# Reshaping a minibinder against a fatty acid-binding protein

The surface this binder covers is built from β-strands, short helices and the loops that join them. It offers many hydrophobic side chains, with polar and charged groups scattered among them. It belongs to fatty acid-binding protein 10b (liver basic) from Cypriniformes, the carps and their relatives.

Target sequence: MAVDFNGSWKLYEQENAEEFLRALSAPEHYIRMLQEVRPVTVIRQQGEEFSISVQTALRSNTNTFRIGTESEFTTLDGQKINATARLIDGKIVIESEKFTHVRELRDGEMLETLTAGHVTFIRRSRRI

Starting binder sequence: MISEEELLRELEEEERPFRETIRRRGGGLLIQDLDQLAAYRFEYEALKAGFSPEEVERMFERFVRALQ

Modelled complex:
């Protein structure tokens, strides 16, 4: 397994964000805001343990997990969800019956693919 | 100019039903991904309304408590 996610990754392109958010019935200002922000994602990888921090203008939100181990995450509204991240063909895959988030490296860039039903949202980031 | 209390109420009242809709559709895992968007949305709207960064950070903590 030669894939190394370590680094700081600057979002530079998004595909299909509007269609994805409209399919989720997101408020209109989410769609507008999403086109204006370019967050940095900091990934620390040590063996099978990952720390992924997404930075906004004023704060940082960090999730830590181990591949193959069920992790409990607490959402902003205080709900708890359980998820297990897996490594499949060098990709970090977190999935449920209806939603999937895949992170992969392609040509030295990070590609995130989010799927909700039949709608797919793609985010592309460069190492900085 | 909108007050801190009015802005918090408006943003919470919009965010709560959106989250409930996603959760009802079986999207609990997606809400984890959307938490980043919610934080960006809050910061964006509060800064645009003229609040200082320090005020926005304090207001965000109130916003999070209101969602819970």
């Amino acid at each position: 397994m030669a894939v190394d996610f370590n680094g700081s990754w600057k979002l530079y392109e998004q595909e299909n964000a509007e269609e994805f958010l409209r399919a989720l019935s997101a408020p209109e200002h989410y769609i507008r805001m999403l086109q204006e922000v370019r967050p940095v994602t900091v990934i620390r990888q040590q063996g099978e343990e990952f720390s992924i921090s997404v930075q906004t203008a004023l704060r940082s939100n960090t999730n830590t997990f181990r591949i193959g181990t069920e992790s409990e995450f607490t959402t902003l509204d205080g709900q708890k969800i359980n998820a297990t991240a897996r490594l499949i063909d060098g990709k970090i895959v977190i999935e449920s019956e209806k939603f999937t988030h895949v992170r992969e490296l392609r040509d030295g860039e990070m590609l995130e693919t989010l799927t909700a039903g039949h709608v797919t949202f793609i985010r592309r980031s460069r190492r900085i | 100019m909108i007050s801190e209390e009015e802005l918090l109420r408006e943003l919470e009242e919009e965010e709560r039903p959106f989250r409930e809709t996603i959760r009802r559709r079986g999207g609990g895992l997606l809400i984890q991904d959307l938490d980043q968007l919610a934080a960006y949305r809050f910061e964006y709207e509060a800064l645009k309304a003229g609040f200082s960064p320090e005020e926005v950070e304090r207001m965000f903590e109130r916003f999070v408590r209101a969602l819970q």

The binder has 68 residues in three helices. Helix 1 lies along target residues A23 to Y30 and also reaches target D77. Helix 2 meets the target's strands and helices, while helix 3 rests on the loops carrying target L58 and L76.

Every structure here, and the effect of every sequence change, is computed rather than measured. Each mutant is made from the best design so far and compared with it. Residues belong to the binder unless marked as the target's.

## R19V

R19, on helix 1, lies against target D77 and forms a salt bridge with it. Is there any binding benefit from R19V?

None: it is a predicted liability, and R19 stays. The mutant cannot be placed on the target with confidence, so its contacts are unknown. Losing the salt bridge is a plausible cause, since valine is short and uncharged.

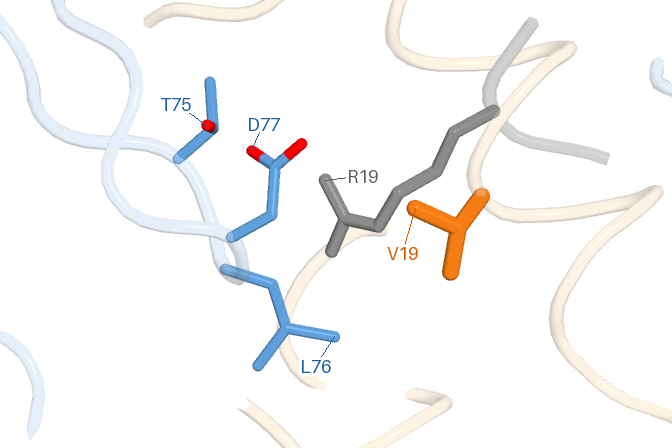
R19V beside target T75, L76 and D77, with the old side chain gray, the new one orange and target residues blue. Only one of the repeated predictions is pictured each time, with dashes for its possible hydrogen bonds; the text follows the consensus of the predictions, so the two can differ.

## K48R

K48, on helix 2, sits near another positive charge, target R32. How would you describe the impact of K48R on binding?

Negligible, according to the prediction, so K48 remains. Arginine finds no lasting partner, and L30 and D33 lose some packing. This position seems to contribute little with either side chain.

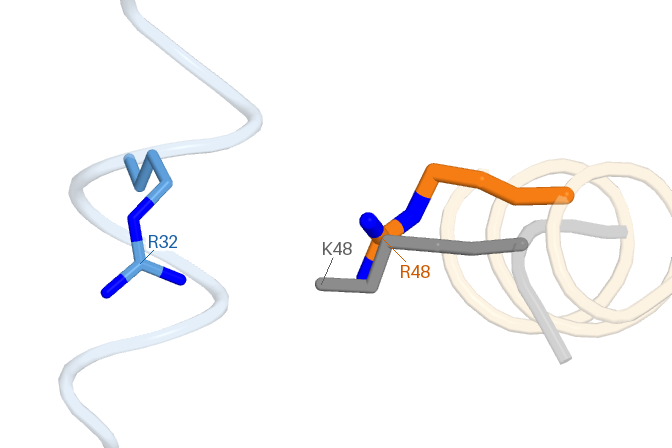
K48R shown with target R32.

## R25Q

R25, on helix 1, hydrogen-bonds to the backbone of target A23. Will R25Q let the binder engage the target more strongly?

No, it is expected to bind about as strongly, and the replacement is not kept. Glutamine gives up the bond and only grazes target L24, K98 and F99, which suggests that the bond is dispensable.

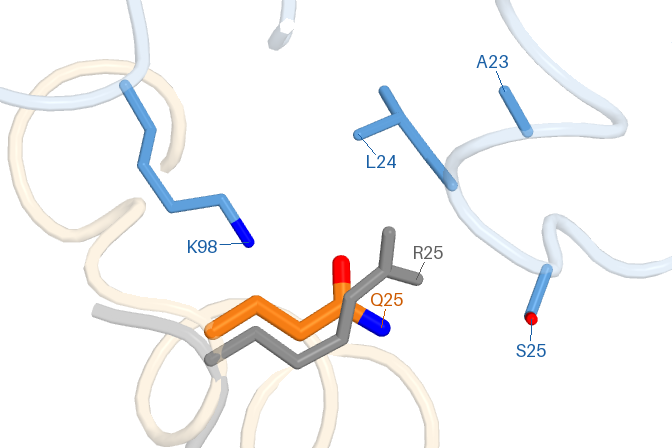
R25Q with target A23, L24, S25 and K98.

## D33A

D33, on helix 2, hydrogen-bonds to target H101 and sits against both that residue and target L114. Is D33A a gain-of-affinity replacement?

Yes, predicted affinity improves, and D33A is carried forward. Alanine rests on target F99, as L29 now does too. New hydrogen bonds join R23 to target Q79 and the backbone of R24 to target K98, though I22 leaves target L24. Stripping water from a carboxylate is costly, and among these hydrophobic neighbors the old hydrogen bond may not repay that cost.

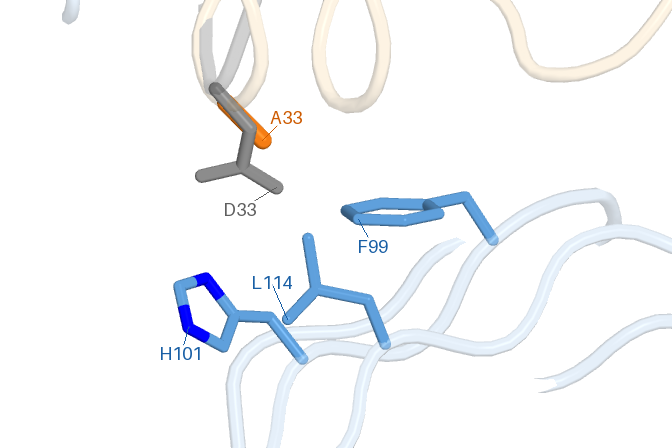
D33A with target F99, H101 and L114.

## L37I

L37, on helix 2, nestles among target L21, Y30, M33 and L34. Is L37I bad news for binding?

No, the prediction is neither good nor bad, and leucine stays. Isoleucine keeps target Y30 and L34 but loses the others. A hydrophobic side chain of the same size appears sufficient despite its different branching.

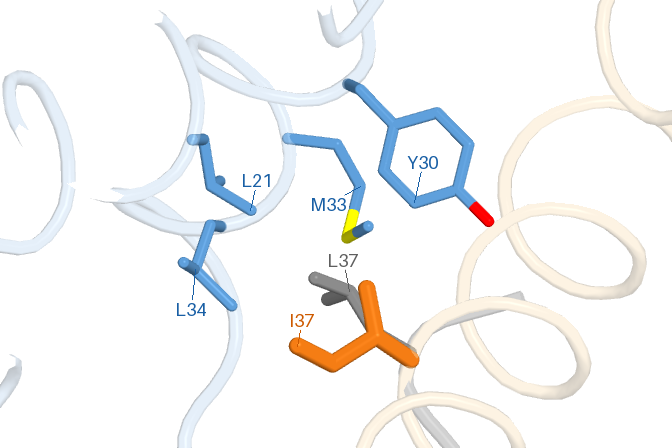
L37I with target L21, Y30, M33 and L34.

## A39K

A39, on helix 2, just brushes target T56 and L76. Does A39K bring any binding benefit?

No benefit and no harm are predicted, so alanine remains. Lysine reaches target T56 and N61. Nearby, target R59 gains a salt bridge with E57 and loses contact with F60. Added contacts need not mean a better design.

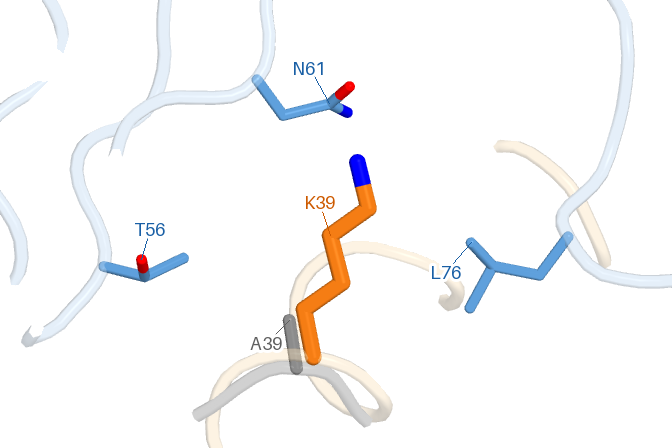
A39K with target T56, N61 and L76.

## R25V

R25 now leans on target L24 as well as bonding to the backbone of target A23. What impact does R25V have on binding?

Most likely a negligible one, as modelled, and R25 stays. Valine cannot make the side-chain hydrogen bond, but it fits against target L24 and A116. Modest nonpolar contact seems to serve equally well.

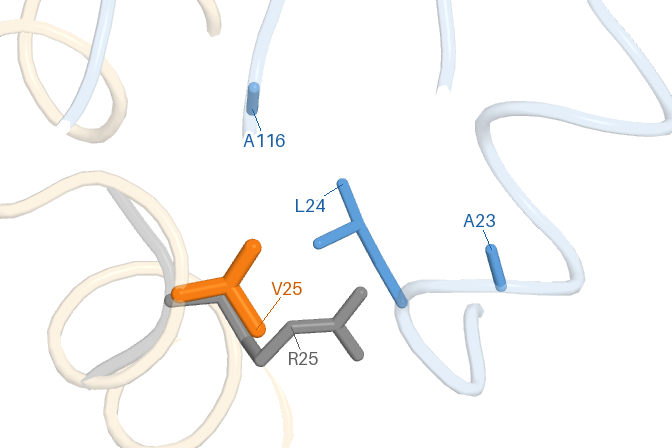
R25V with target A23, L24 and A116.

## R41Y

R41, on helix 2, lies across target H29, Y30 and M33. Will R41Y give the binder a firmer hold?

No, the predicted hold is about the same, and arginine is retained. Tyrosine keeps target H29 and M33 while losing target Y30. Its ring may stand in for much of the packing surface that arginine provides.

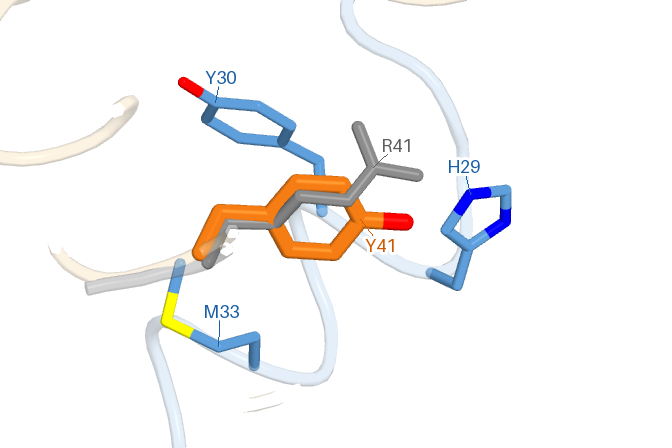
R41Y with target H29, Y30 and M33.

## D35Y

D35, on helix 2, touches target T75 and L76 and hydrogen-bonds to the latter's backbone. Does D35Y raise affinity?

No, it sharply reduces predicted affinity, and D35 stays. Tyrosine contacts target N61 and L76, but the backbone bond and the contact with target T75 disappear. A compact carboxylate is well suited to accepting a bond from a backbone NH, and the bulky ring probably cannot secure this loop in the same way.

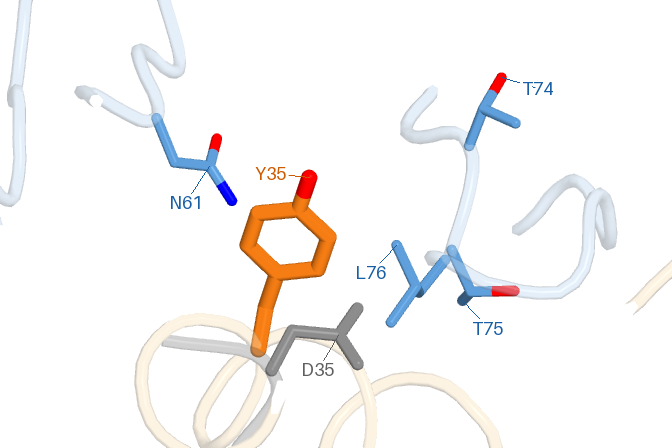
D35Y with target N61, T74, T75 and L76.

## Y40Q

Y40, on helix 2, spreads over target M33, V37, P39, Q55 and T56, and hydrogen-bonds to the backbone of target Q55. Is Y40Q bad news for binding?

No, it is predicted to be good news, and Y40Q joins D33A in the best design so far. Glutamine retains target M33, P39 and T56 without the backbone bond, and L29 and L30 also lose some packing. These contacts do not explain the gain, though a smaller, more flexible side chain may be easier to accommodate.

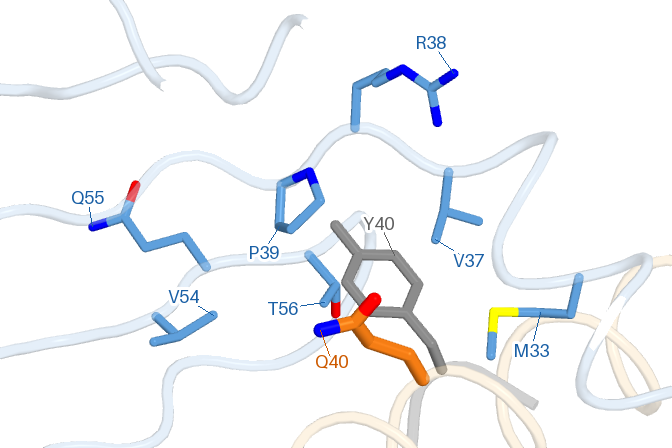
Y40Q with target M33, V37, P39, Q55, T56 and their neighbors.

## L30R

L30, early in helix 2, rests against target L24 and F99. Is there anything to gain in binding from L30R?

Nothing: it is a severe predicted liability and is discarded. Arginine makes no stable contact, and the binder shifts on the target. E14 leaves target P27, and F18 leaves target L24 and S25. A long, charged side chain is probably hard to house in this nonpolar spot.

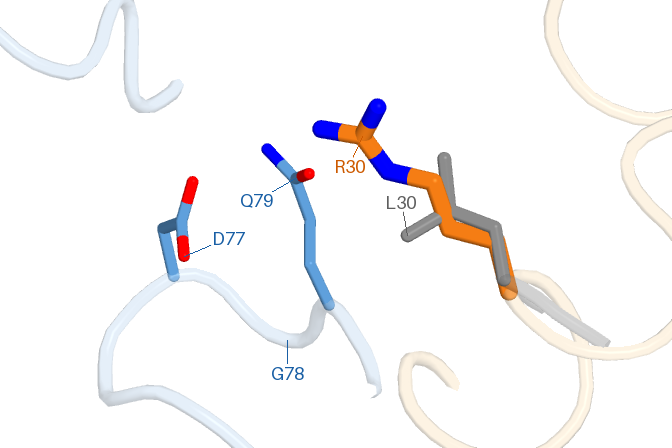
L30R with target D77, G78 and Q79, the old binder overlaid on the new pose.

## K48R with D33A and Y40Q in place

In the best design so far, K48 has no consistent partner on the target. How does K48R affect binding now?

The computed effect is again negligible, and lysine stays. Arginine finds no partner either, as befits a position at the edge of the interface.

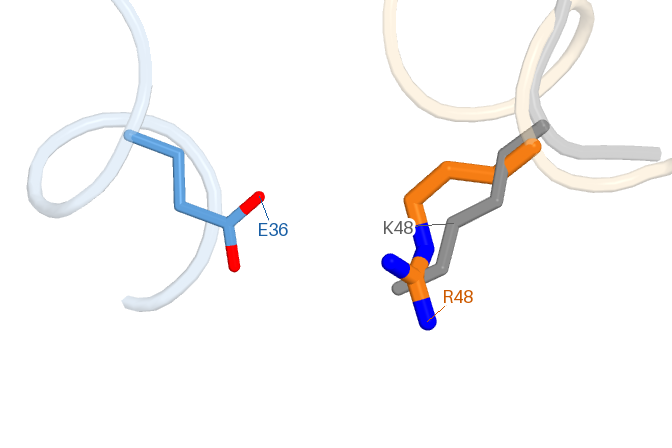
K48R shown with target E36.

## R19K, I31S and F60N

This mutant alters every helix. R19 forms its salt bridge with target D77, I31 sits on target T75, and F60 lies against target R59 and L76. Will R19K, I31S and F60N together let the binder engage more strongly?

No, it is expected to bind far less strongly, and none is kept. K19 only skims target D77, S31 has no dependable contact, and N60 scarcely reaches target R59. Lysine thus preserves the charge without preserving the salt bridge. That loss and the loss of hydrophobic packing may both matter, but their shares cannot be separated.

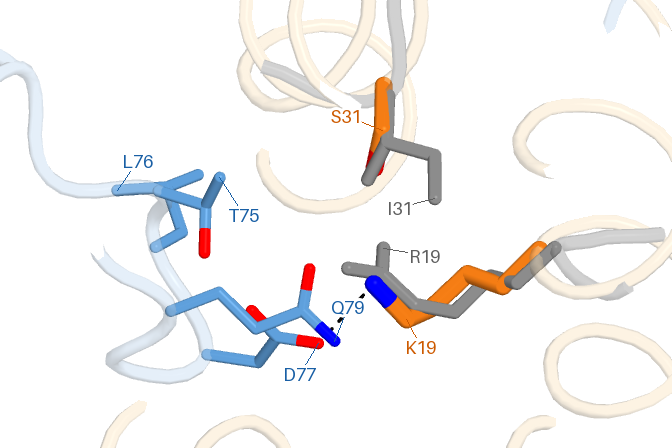
R19K and I31S with target T75, L76, D77 and Q79.

## T21N

T21, on helix 1, touches target L24. Is T21N a gain-of-affinity replacement?

No, predicted affinity is essentially unchanged, and threonine remains. Asparagine swaps the packing for a hydrogen bond to the backbone of target L24, apparently an even trade.

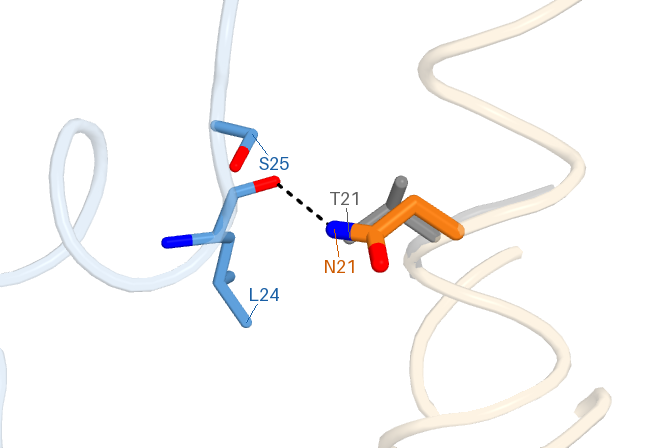
T21N with target L24 and S25.

## G26A, L30A and Q32H

G26, on helix 1, lightly brushes target S96, K98 and F99. On helix 2, L30 contacts target L24 and F99, while Q32 hydrogen-bonds to target N63 and lies against target F73 and T75. Are G26A, L30A and Q32H together bad news for binding?

No, the prediction is good news, and all three are carried forward. A26 still makes only glancing contacts, now including target A116. A30 keeps target F99, and H32 keeps both the bond to target N63 and the contact with target F73. Elsewhere, L29 gains target S96 and L34 gains target F20.

A smaller residue at position 30 might let helix 2 settle more closely, alanine favors a helix more than glycine does, and histidine offers a ring to an aromatic neighbor. No single replacement can be credited.

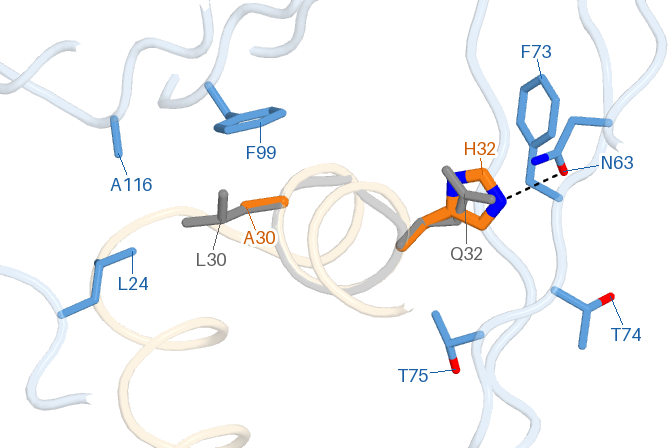
Q32H and L30A with target L24, N63, F73, T75, F99 and their neighbors.

## R25I

R25 still bonds to the backbone of target A23 but no longer leans on target L24. Does binding benefit from R25I?

Neither benefit nor harm is predicted, so R25 stays. Isoleucine exchanges the bond for contact with target L24. Together with glutamine and valine, it points to a tolerant position.

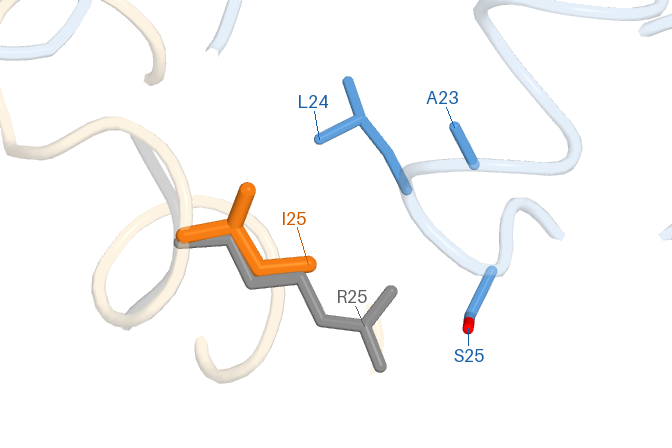
R25I with target A23, L24 and S25.

## A39E

A39 now has only a faint contact with target L76. How would you describe the impact of A39E on binding?

It is expected to be negligible, and alanine is retained. Glutamate merely grazes target R59 and N61, forming no salt bridge. As lysine also makes little difference, charge here seems unimportant.

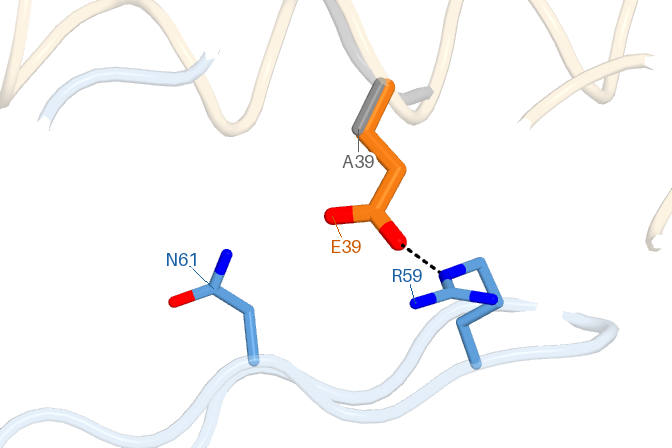
A39E with target R59 and N61.

## R24E

R24, on helix 1, hydrogen-bonds through its backbone to target K98. Will R24E make the binder engage more strongly?

No, about as strongly in the prediction, and R24 stays. Glutamate makes the same bond, presumably because a main-chain interaction does not depend on the side chain's charge.

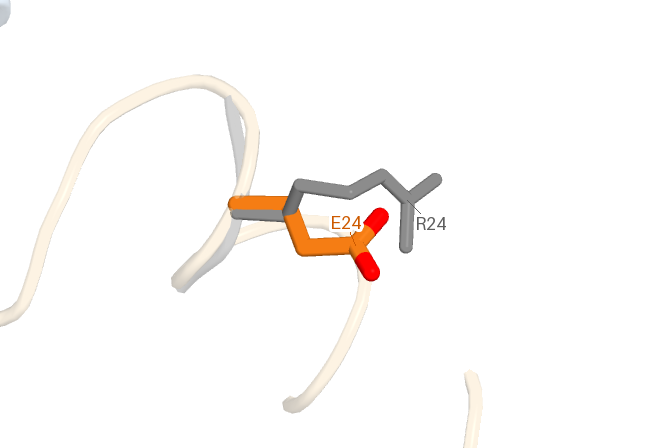
R24E, with no target residue near enough to be drawn.

## The resulting design

The best design overall carries G26A, L30A, Q32H, D33A and Y40Q, and its predicted binding is far better than that of the starting design.

Final binder sequence: MISEEELLRELEEEERPFRETIRRRAGGLAIHALDQLAAQRFEYEALKAGFSPEEVERMFERFVRALQ

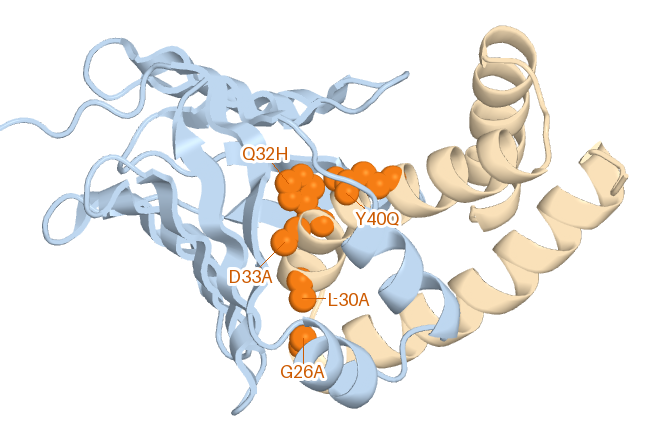
The whole final complex, with the target pale blue, the binder pale orange and the side chains that differ from the start as orange spheres.

## What this target wants from a binder

The predictions favor a helix 2 that is compact and nonpolar where it faces target F99. Alanine is preferred to aspartate at position 33, and alanine at 30 does well in company with A26 and H32. Farther along, glutamine is favored over tyrosine at 40, despite its smaller footprint.

They also favor keeping the polar links to the loop carrying target L76 and D77: aspartate at 35 for the backbone hydrogen bond, and arginine at 19 for the salt bridge. Hydrophobic packing comes from F18, L29, I31, L37 and F60. Of these, position 37 also accepts isoleucine, I31 and F60 are tested only in a combined mutant, and the roles of F18 and L29 rest on modelled contacts alone.

Positions 21, 24, 25, 39, 41 and 48 tolerate the replacements tried, with no predicted gain. The predictions argue against arginine at 30, tyrosine at 35 and valine at 19, and against giving up the salt bridge at 19 together with the hydrophobic side chains at 31 and 60.